The target is the bacterial small ribosomal subunit protein bS16.

Target sequence (residues written without a prefix): MVVIRLSRGGAKDRPFYNVVVTDSRNRRDGRFIERVGFYDPSAKEGAEGVRFKLDRVNHWVGVGAQVSDTVARLLKGYKPAAA

Starting antibody Fv (heavy chain H: and light chain L:, each numbered sequentially): VH: DVQLQESGPSLVKPSQTLSLTCSVTGDSLRSGQWSWIRKFPGNRLEYMGYVIYTGAAVYNPSLKSRISITRDTSKNQYYLDLNSVTTEDTATYYCANLDFNYWGQGTLVTVSA VL: DIVLTQSPATLSVTPGNSVSLSCRASQSVIIDLHWYQQKSHESPRLLIKYASTLESGIPSRFRGRGRGTRFRLSINSVETEDFGMYFCQQDVTTPTTFGGGTKLEIK

Here is the predicted structure of the unmutated complex.
Amino acid sequence: MVVIRLSRGGAKDRPFYNVVVTDSRNRRDGRFIERVGFYDPSAKEGAEGVRFKLDRVNHWVGVGAQVSDTVARLLKGYKPAAA
Amino acid sequence: DVQLQESGPSLVKPSQTLSLTCSVTGDSLRSGQWSWIRKFPGNRLEYMGYVIYTGAAVYNPSLKSRISITRDTSKNQYYLDLNSVTTEDTATYYCANLDFNYWGQGTLVTVSA
Amino acid sequence: DIVLTQSPATLSVTPGNSVSLSCRASQSVIIDLHWYQQKSHESPRLLIKYASTLESGIPSRFRGRGRGTRFRLSINSVETEDFGMYFCQQDVTTPTTFGGGTKLEIK
């Protein structure tokens, strides 16, 4: 099953995440197919902390990839930055 | 560990297709993004695009009409084709992995009549 | 495209002194900003990933900082092996882009 989920990086007390396309059986922080976004949960109030490559996300959803609950929540609130 | 190596012709004539191969050892093309980057005279770097194991590719829009990046997972190789080259395509061409922590040694391609 | 502007273009330094290199982005890249060193006739070498995380095997005299549109690479007590080109790179927005580079040279 192909899924879009978070893959953790960064320091123990200051994590960041890549949004990745991977097989659901792979380890969370292991191998993946494609990086399609970035999430910094440490972003201060009002600061931008998430960015999606929406064309890549939409492609994978369109071919049947599942979206993790966390990524779905981030997508629901996501407003692309102005050009 | 992981090694990438570019190969192909060092001289290409204008209007022809520039074709390069990246051979990967120590990792599998069945995961990750596999990129091409070039460095022009004067030290300007340009990201060209990547391919994933399915054969899907994402290109720099500035090259979209001329570029093709493909792969052969059984040979663990991926390829660059750049069509209709001009002298402005003279550059050192690099292959690199997703995180850009492994790069090939680079190959200089000169486009000249 | 996100334009990354590096300054200064050239920085002359005596070994043992410290330096700071600037990278400014035309739009926020959050912390998805990476630094590379390239010596003559070599491939780029990743130094700093995600603004401040030191890549494995890179000396601790290298330090990155910044967020949003303003980033700096610091080299404490420059060594002779540090001379060469330094590039910043973002991948928060397609296409991935690089800065124009800073040349670090011996004074």
């Amino acid at each position: 099953m192909v899924v879009i989920r978070l893959s953790r990086g960064g320091a123990k007390d200051r994590p960041f995440y890549n949004v990745v396309v991977t097989d659901s059986r792979n380890r969370r922080d292991g191998r993946f197919i494609e990086r399609v976004g970035f999430y910094d949960p440490s972003a201060k109030e009002g600061a931008e902390g998430v960015r999606f490559k929406l064309d890549r996300v939409n492609h994978w959803v369109g071919v049947g990839a599942q979206v993790s609950d966390t990524v779905a929540r981030l997508l629901k609130g996501y407003k692309p930055a102005a050009a | 560990d992981v090694q990438l190596q570019e190969s192909g012709p060092s001289l290409v004539k204008p209007s022809q297709t520039l074709s390069l191969t990246c051979s990967v050892t120590g990792d599998s093309l069945r995961s990750g993004q596999w990129s091409w980057i070039r460095k022009f005279p004067g030290n300007r770097l340009e990201y060209m695009g990547y391919v994933i194991y399915t054969g899907a590719a994402v290109y720099n829009p500035s090259l979209k009409s001329r570029i093709s990046i493909t792969r052969d997972t059984s040979k663990n190789q991926y390829y660059l084709d750049l069509n209709s080259v001009t002298t402005e395509d003279t550059a050192t061409y690099y292959c690199a992995n997703l995180d850009f922590n492994y790069w090939g040694q680079g190959t200089l391609v000169t486009v000249s009549a | 495209d996100i334009v990354l502007t590096q300054s200064p273009a050239t920085l002359s330094v005596t070994p043992g002194n410290s330096v700071s290199l600037s990278c400014r982005a035309s739009q926020s890249v959050i912390i998805d900003l990476h630094w590379y060193q390239q010596k003559s006739h070599e491939s780029p070498r990743l130094l700093i990933k995600y603004a401040s995380t030191l890549e494995s095997g890179i000396p601790s005299r290298f330090r990155g900082r910044g967020r949003g549109t303003r980033f700096r690479l610091s080299i404490n007590s420059v060594e002779t092996e540090d001379f060469g080109m330094y590039f910043c790179q973002q991948d928060v927005t397609t296409p991935t882009t690089f800065g124009g580079g800073t040349k670090l040279e011996i004074k």

Every structure and outcome here reflects how a prediction model sees the interface, and none is a laboratory measurement.

The first mutant, L:Tyr50→Lys + L:Asp91→Pro, is far inferior to the starting design by the score. Originally, L:Tyr50 in CDR-L2 lies against Phe16 and Phe38 and hydrogen-bonds to Asn18, while L:Asp91 in CDR-L3 forms salt bridges with Arg35 and Lys53. With both the ring and the negative charge gone, the model cannot place the antibody reliably. The starting sequence remains the working design.

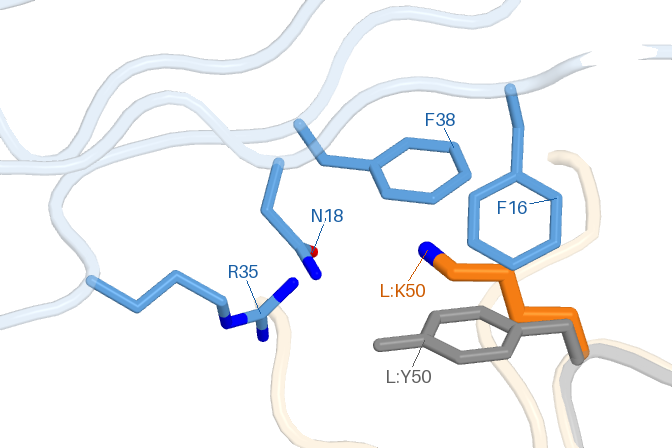
L:Tyr50→Lys laid onto the earlier pose, with the old side chain in gray, the new one in orange and target residues Phe16, Asn18, Arg35 and Phe38 in blue. Here and below, any dashes link polar atoms that lie close in one sampled model; some don't hold up in repeat predictions, and the text doesn't count them.

L:Gln27→Ile + L:Asp91→Trp is also far inferior by the score, and no dependable pose emerges. L:Gln27 in CDR-L1 only grazes Ala82, so the likelier cause is position 91, where a bulky neutral ring replaces the carboxylate that pairs with Arg35 and Lys53.

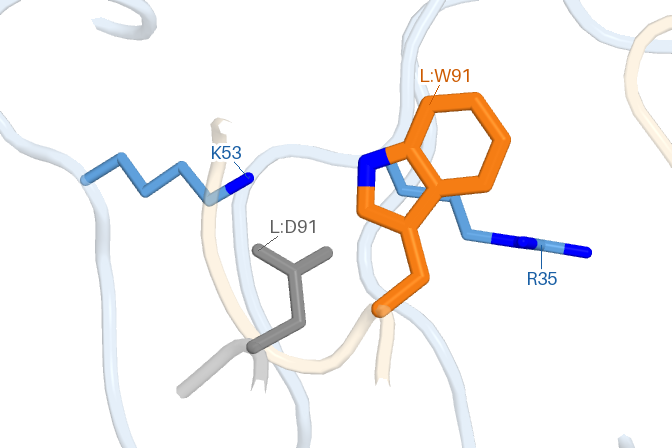
L:Asp91→Trp beside target residues Arg35 and Lys53.

H:Ser31→Phe + L:Asp32→Val is superior by the score and becomes the working design. In CDR-H1, phenylalanine keeps the serine's contact with Arg31 and offers it a broader surface. In CDR-L1, valine trades a salt bridge with Arg35 for nonpolar packing against Phe16 and Phe38. Arg35 finds new partners in H:Leu98 and H:Asp99, the latter through a salt bridge, while L:Ile30 and L:Ile31 lose some packing. Either replacement could account for the gain.

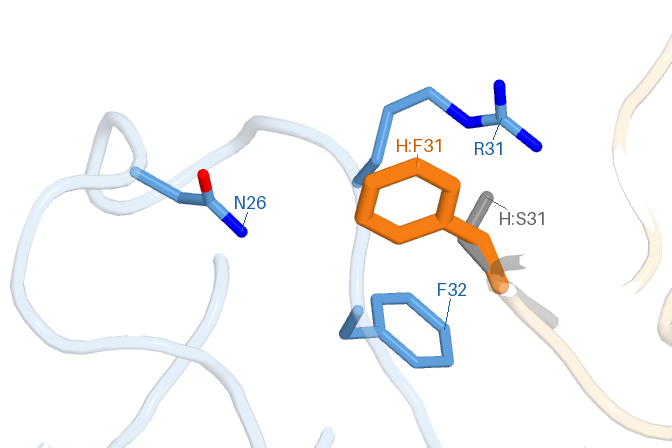
H:Ser31→Phe with Asn26, Arg31 and Phe32 of the target.

By the score, H:Asp27→Thr + L:Asp91→Thr is far inferior to the working design. H:Asp27 in CDR-H1 pairs with Arg31, and L:Asp91 with Arg35 and Lys53, whereas the neutral threonines hardly reach the arginines. The pose shifts, and heavy-chain packing on Phe32, Glu34 and Arg56 is lost. The salt bridges probably help hold the antibody in position, though their contributions cannot be separated.

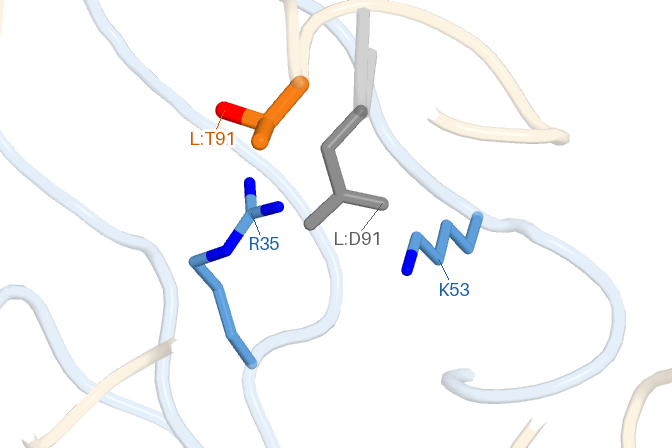
L:Asp91→Thr near the target's Arg35 and Lys53.

L:Ile31→Asn leaves the score about level and is not kept. This CDR-L1 position rests against Phe16 with either side chain, which suggests that the contact tolerates a polar residue of similar size.

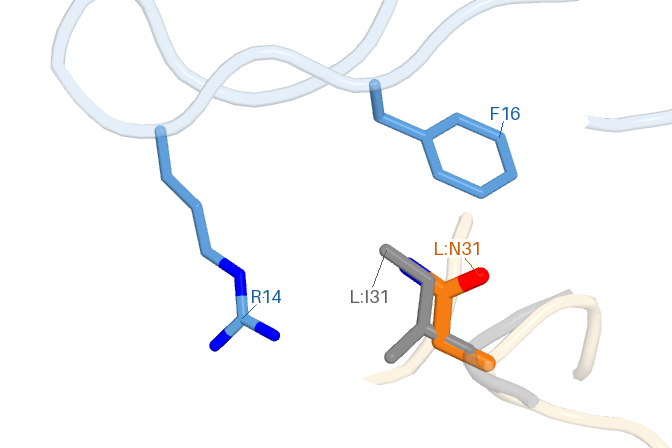
L:Ile31→Asn next to target residues Arg14 and Phe16.

H:Tyr50→Asp + L:Thr94→Ala gives a mutant far inferior by the score, with no reliable placement on the target. H:Tyr50 in CDR-H2 both packs against Glu34 and hydrogen-bonds to it, while L:Thr94 in CDR-L3 only brushes Lys53. Aspartate removes the ring and would bring a negative charge toward Glu34, making it the more plausible cause.

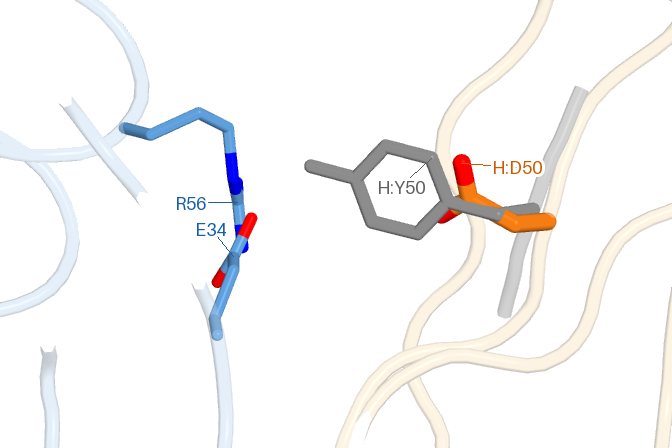
H:Tyr50→Asp laid onto the earlier pose, with target residues Glu34 and Arg56.

The single replacement L:Thr53→Ile proves superior by the score and is carried forward. Threonine at this CDR-L2 position makes only marginal contact with the target loop at Gly10 and Ala11, whereas isoleucine settles against Gly10. Glycine leaves the backbone exposed, and a larger nonpolar side chain probably covers it better.

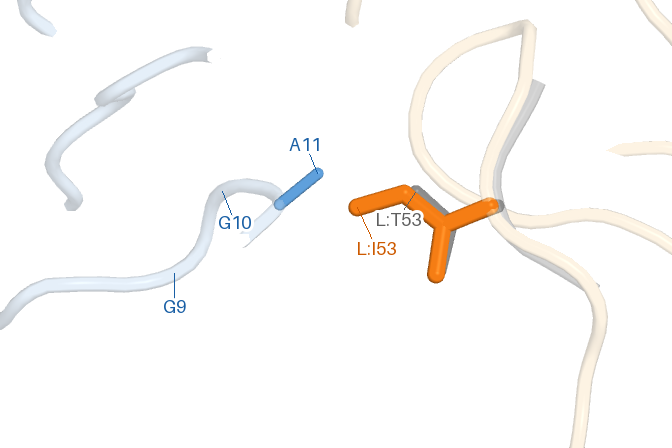
L:Thr53→Ile beside the target's Gly9, Gly10 and Ala11.

With H:Thr54→Trp, the design is far inferior by the score. The CDR-H2 threonine scarcely meets Trp60 on a target helix, and tryptophan does pack against it. That added contact does not explain the decline, although so large a ring may be hard to accommodate here.

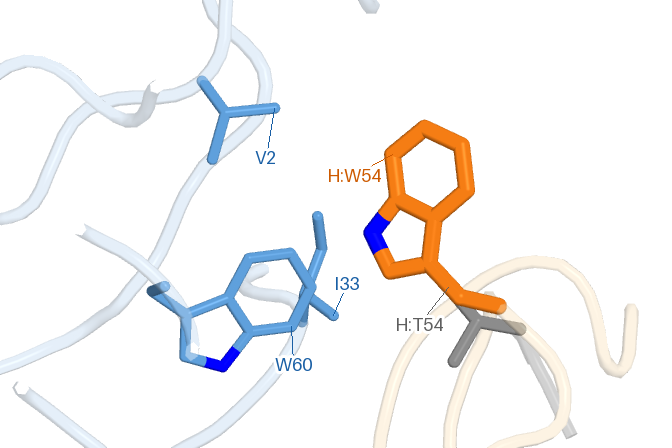
H:Thr54→Trp with target residues Val2, Ile33 and Trp60.

L:Ile53→Leu scores about the same as the working design. Leucine reaches Ala11 as well as Gly10, but the two similarly sized nonpolar residues appear to cover this loop equally well. L:Ile53 stays.

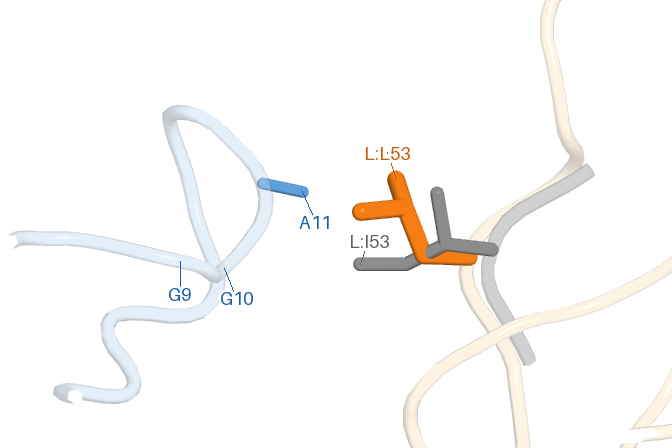
L:Ile53→Leu alongside Gly9, Gly10 and Ala11 of the target.

The pair H:Tyr53→Arg + L:Ile30→Phe is far inferior by the score. Arginine in CDR-H2 retains the tyrosine's contact with Ile33. In CDR-L1, isoleucine touches Asp40 and Glu48, while phenylalanine spreads over Phe38 and the stretch from Glu48 to Arg51. The contacts give no clear cause; a charge beside nonpolar Ile33 and a rigid ring at L:30 are both candidates.

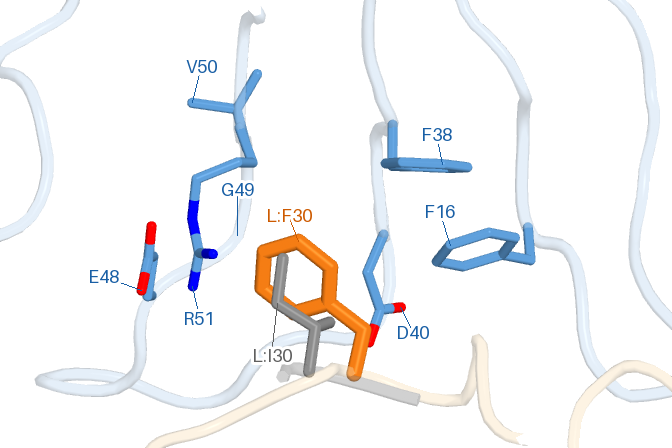
L:Ile30→Phe among target residues Phe16, Phe38, Asp40 and Glu48 to Arg51.

H:Val58→Phe, on its own, comes out far inferior by the score. The CDR-H2 valine sits against Arg56, but phenylalanine makes no lasting contact with the target, perhaps because the ring cannot fit the same space. New packing between L:Thr94 and Lys53 does not compensate.

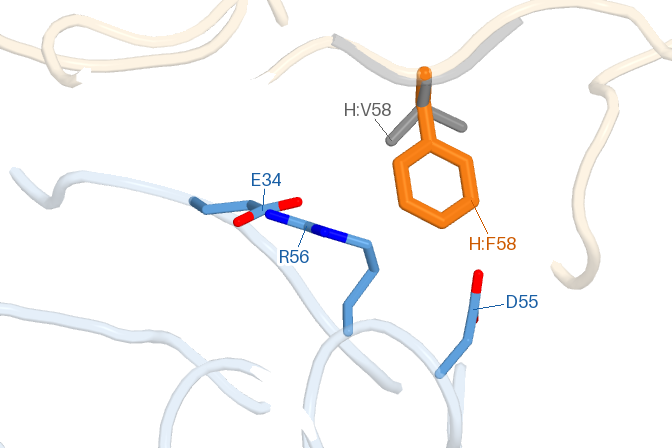
H:Val58→Phe with the target's Glu34, Asp55 and Arg56.

H:Ala56→Asp + H:Leu98→Ser is superior by the score, and both replacements enter the working design. Where the CDR-H2 alanine hardly reaches Arg56, aspartate forms a salt bridge with it and a hydrogen bond to His59. In CDR-H3, serine keeps the leucine's contact with Phe32 and exchanges packing on Arg35 for a backbone hydrogen bond. L:Asp91 loses its salt bridge to Lys53. The new polar contacts plausibly outweigh that loss, but neither replacement is tested alone.

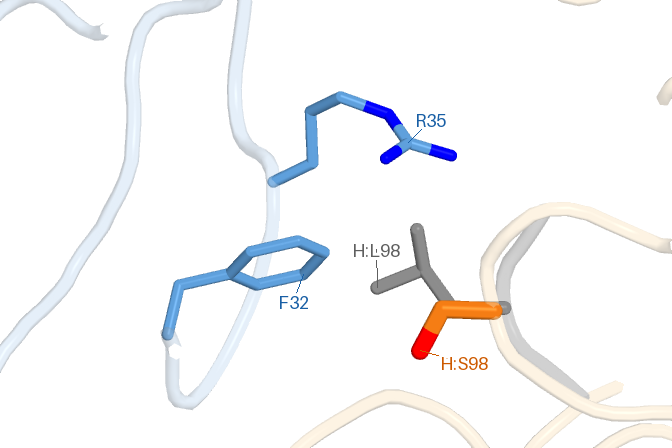
H:Leu98→Ser next to target residues Phe32 and Arg35.

The mutant H:Tyr50→Asp + L:Tyr50→His is far inferior by the score, and its pose is too uncertain to interpret. It gives up the heavy-chain tyrosine at Glu34 along with the light-chain tyrosine at Phe16 and Asn18. The result resembles that of the earlier H:Asp50 mutant, so the histidine need not be responsible.

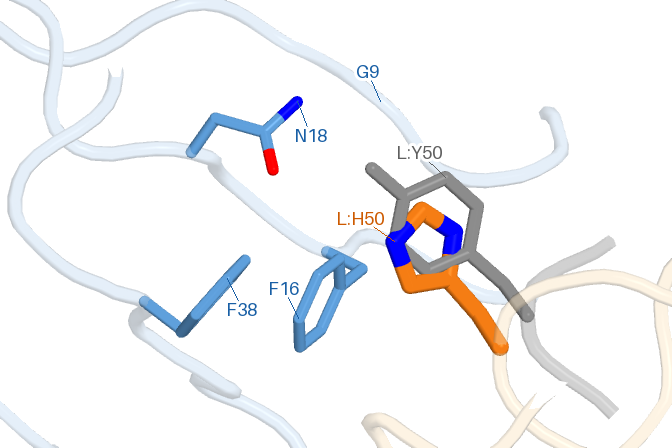
L:Tyr50→His with target residues Gly9, Phe16, Asn18 and Phe38.

For L:Ser28→Asp + L:Tyr50→Gln, the score is essentially unchanged, and neither replacement is adopted. Aspartate in CDR-L1 preserves the backbone hydrogen bond to Arg51 but lies near the like-charged Glu48. Glutamine still rests on Phe16 and hydrogen-bonds to the Gly10 backbone instead of Asn18, while L:Ile30 loses contact with Gly49 and Arg51. An aromatic ring at L:50 thus seems dispensable, at least in this combination.

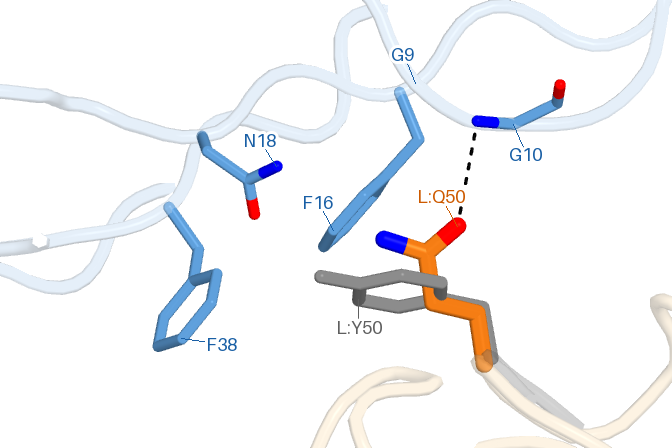
L:Tyr50→Gln among the target's Gly9, Gly10, Phe16, Asn18 and Phe38.

H:Gly32→Tyr + H:Tyr50→Lys is far inferior by the score, and the model finds no convincing arrangement of the complex. H:Gly32 in CDR-H1 makes a backbone-to-backbone hydrogen bond with Phe32, a close approach that a large side chain could obstruct. Lysine might complement Glu34 in charge, but it lacks the ring and hydroxyl that H:Tyr50 presents to it. Either change could be the cause.

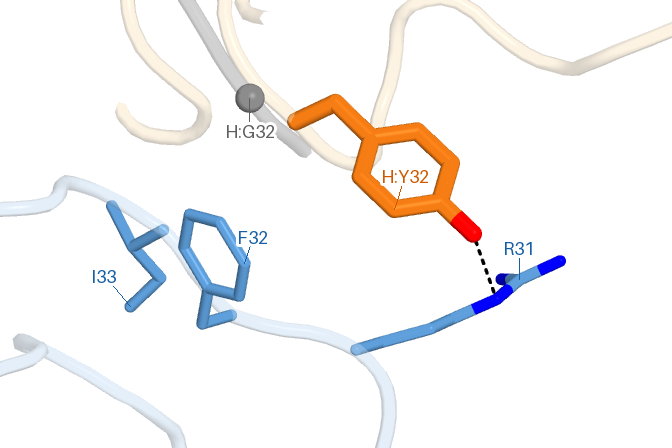
H:Gly32→Tyr beside target residues Arg31, Phe32 and Ile33.

H:Thr54→Lys + L:Ile30→Met is roughly equal to the working design by the score and is not retained. Lysine packs against Trp60, which threonine only skims, and H:Ile52 gains contact with Ile33. Isoleucine at L:30 meets Asp40, Gly49 and Arg51, whereas methionine meets Phe16, Phe38 and Glu48 to Val50. Flexible chains may fit these positions more easily than the rings tried earlier, yet the extra packing brings no net gain.

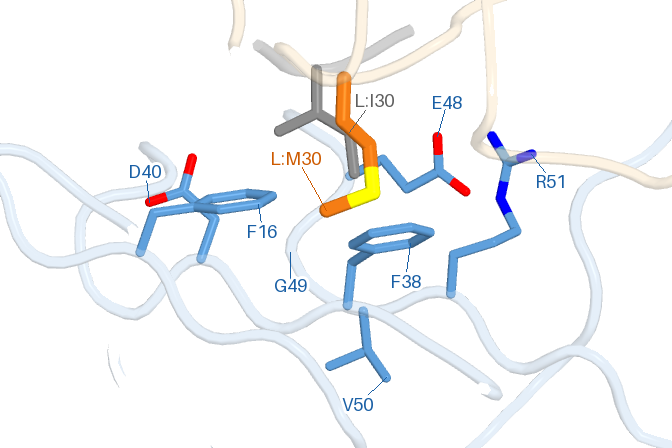
L:Ile30→Met among target residues Phe16, Phe38, Asp40 and Glu48 to Arg51.

The best design overall carries H:Ser31→Phe + H:Ala56→Asp + H:Leu98→Ser + L:Asp32→Val + L:Thr53→Ile. It is far superior to the start by the score, and its interface is predicted with confidence.

Final sequence: VH: DVQLQESGPSLVKPSQTLSLTCSVTGDSLRFGQWSWIRKFPGNRLEYMGYVIYTGDAVYNPSLKSRISITRDTSKNQYYLDLNSVTTEDTATYYCANSDFNYWGQGTLVTVSA VL: DIVLTQSPATLSVTPGNSVSLSCRASQSVIIVLHWYQQKSHESPRLLIKYASILESGIPSRFRGRGRGTRFRLSINSVETEDFGMYFCQQDVTTPTTFGGGTKLEIK

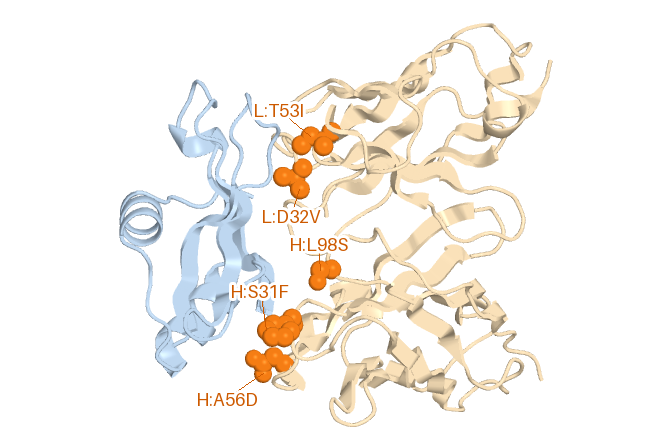
The whole final complex, with the target in pale blue, the antibody in pale orange and the side chains that differ from the start as orange spheres.

Against bS16, the predictions favor acidic side chains facing the target's arginines: H:Asp27 at Arg31, H:Asp56 at Arg56, and L:Asp91 and H:Asp99 at Arg35. They also favor a close fit along Phe32 to Glu34, with glycine at H:32 and tyrosine at H:50. Every mutant that replaces L:Asp91 or H:Tyr50 is far inferior, so these look like the residues most worth preserving, although each is only ever changed alongside another.

Nonpolar packing is favored elsewhere. The clearest case is isoleucine or leucine at L:53 against the Gly10 loop. Valine at L:32 on Phe16 and Phe38 is supported jointly with phenylalanine at H:31 on Arg31, just as serine at H:98 is supported jointly with H:Asp56. There is some latitude around Phe16, where asparagine at L:31 and glutamine at L:50 appear tolerated.

The predictions argue against tryptophan at H:54, phenylalanine at H:58, and the combination of arginine at H:53 with phenylalanine at L:30. A larger side chain that touches more of the target does not by itself improve predicted binding.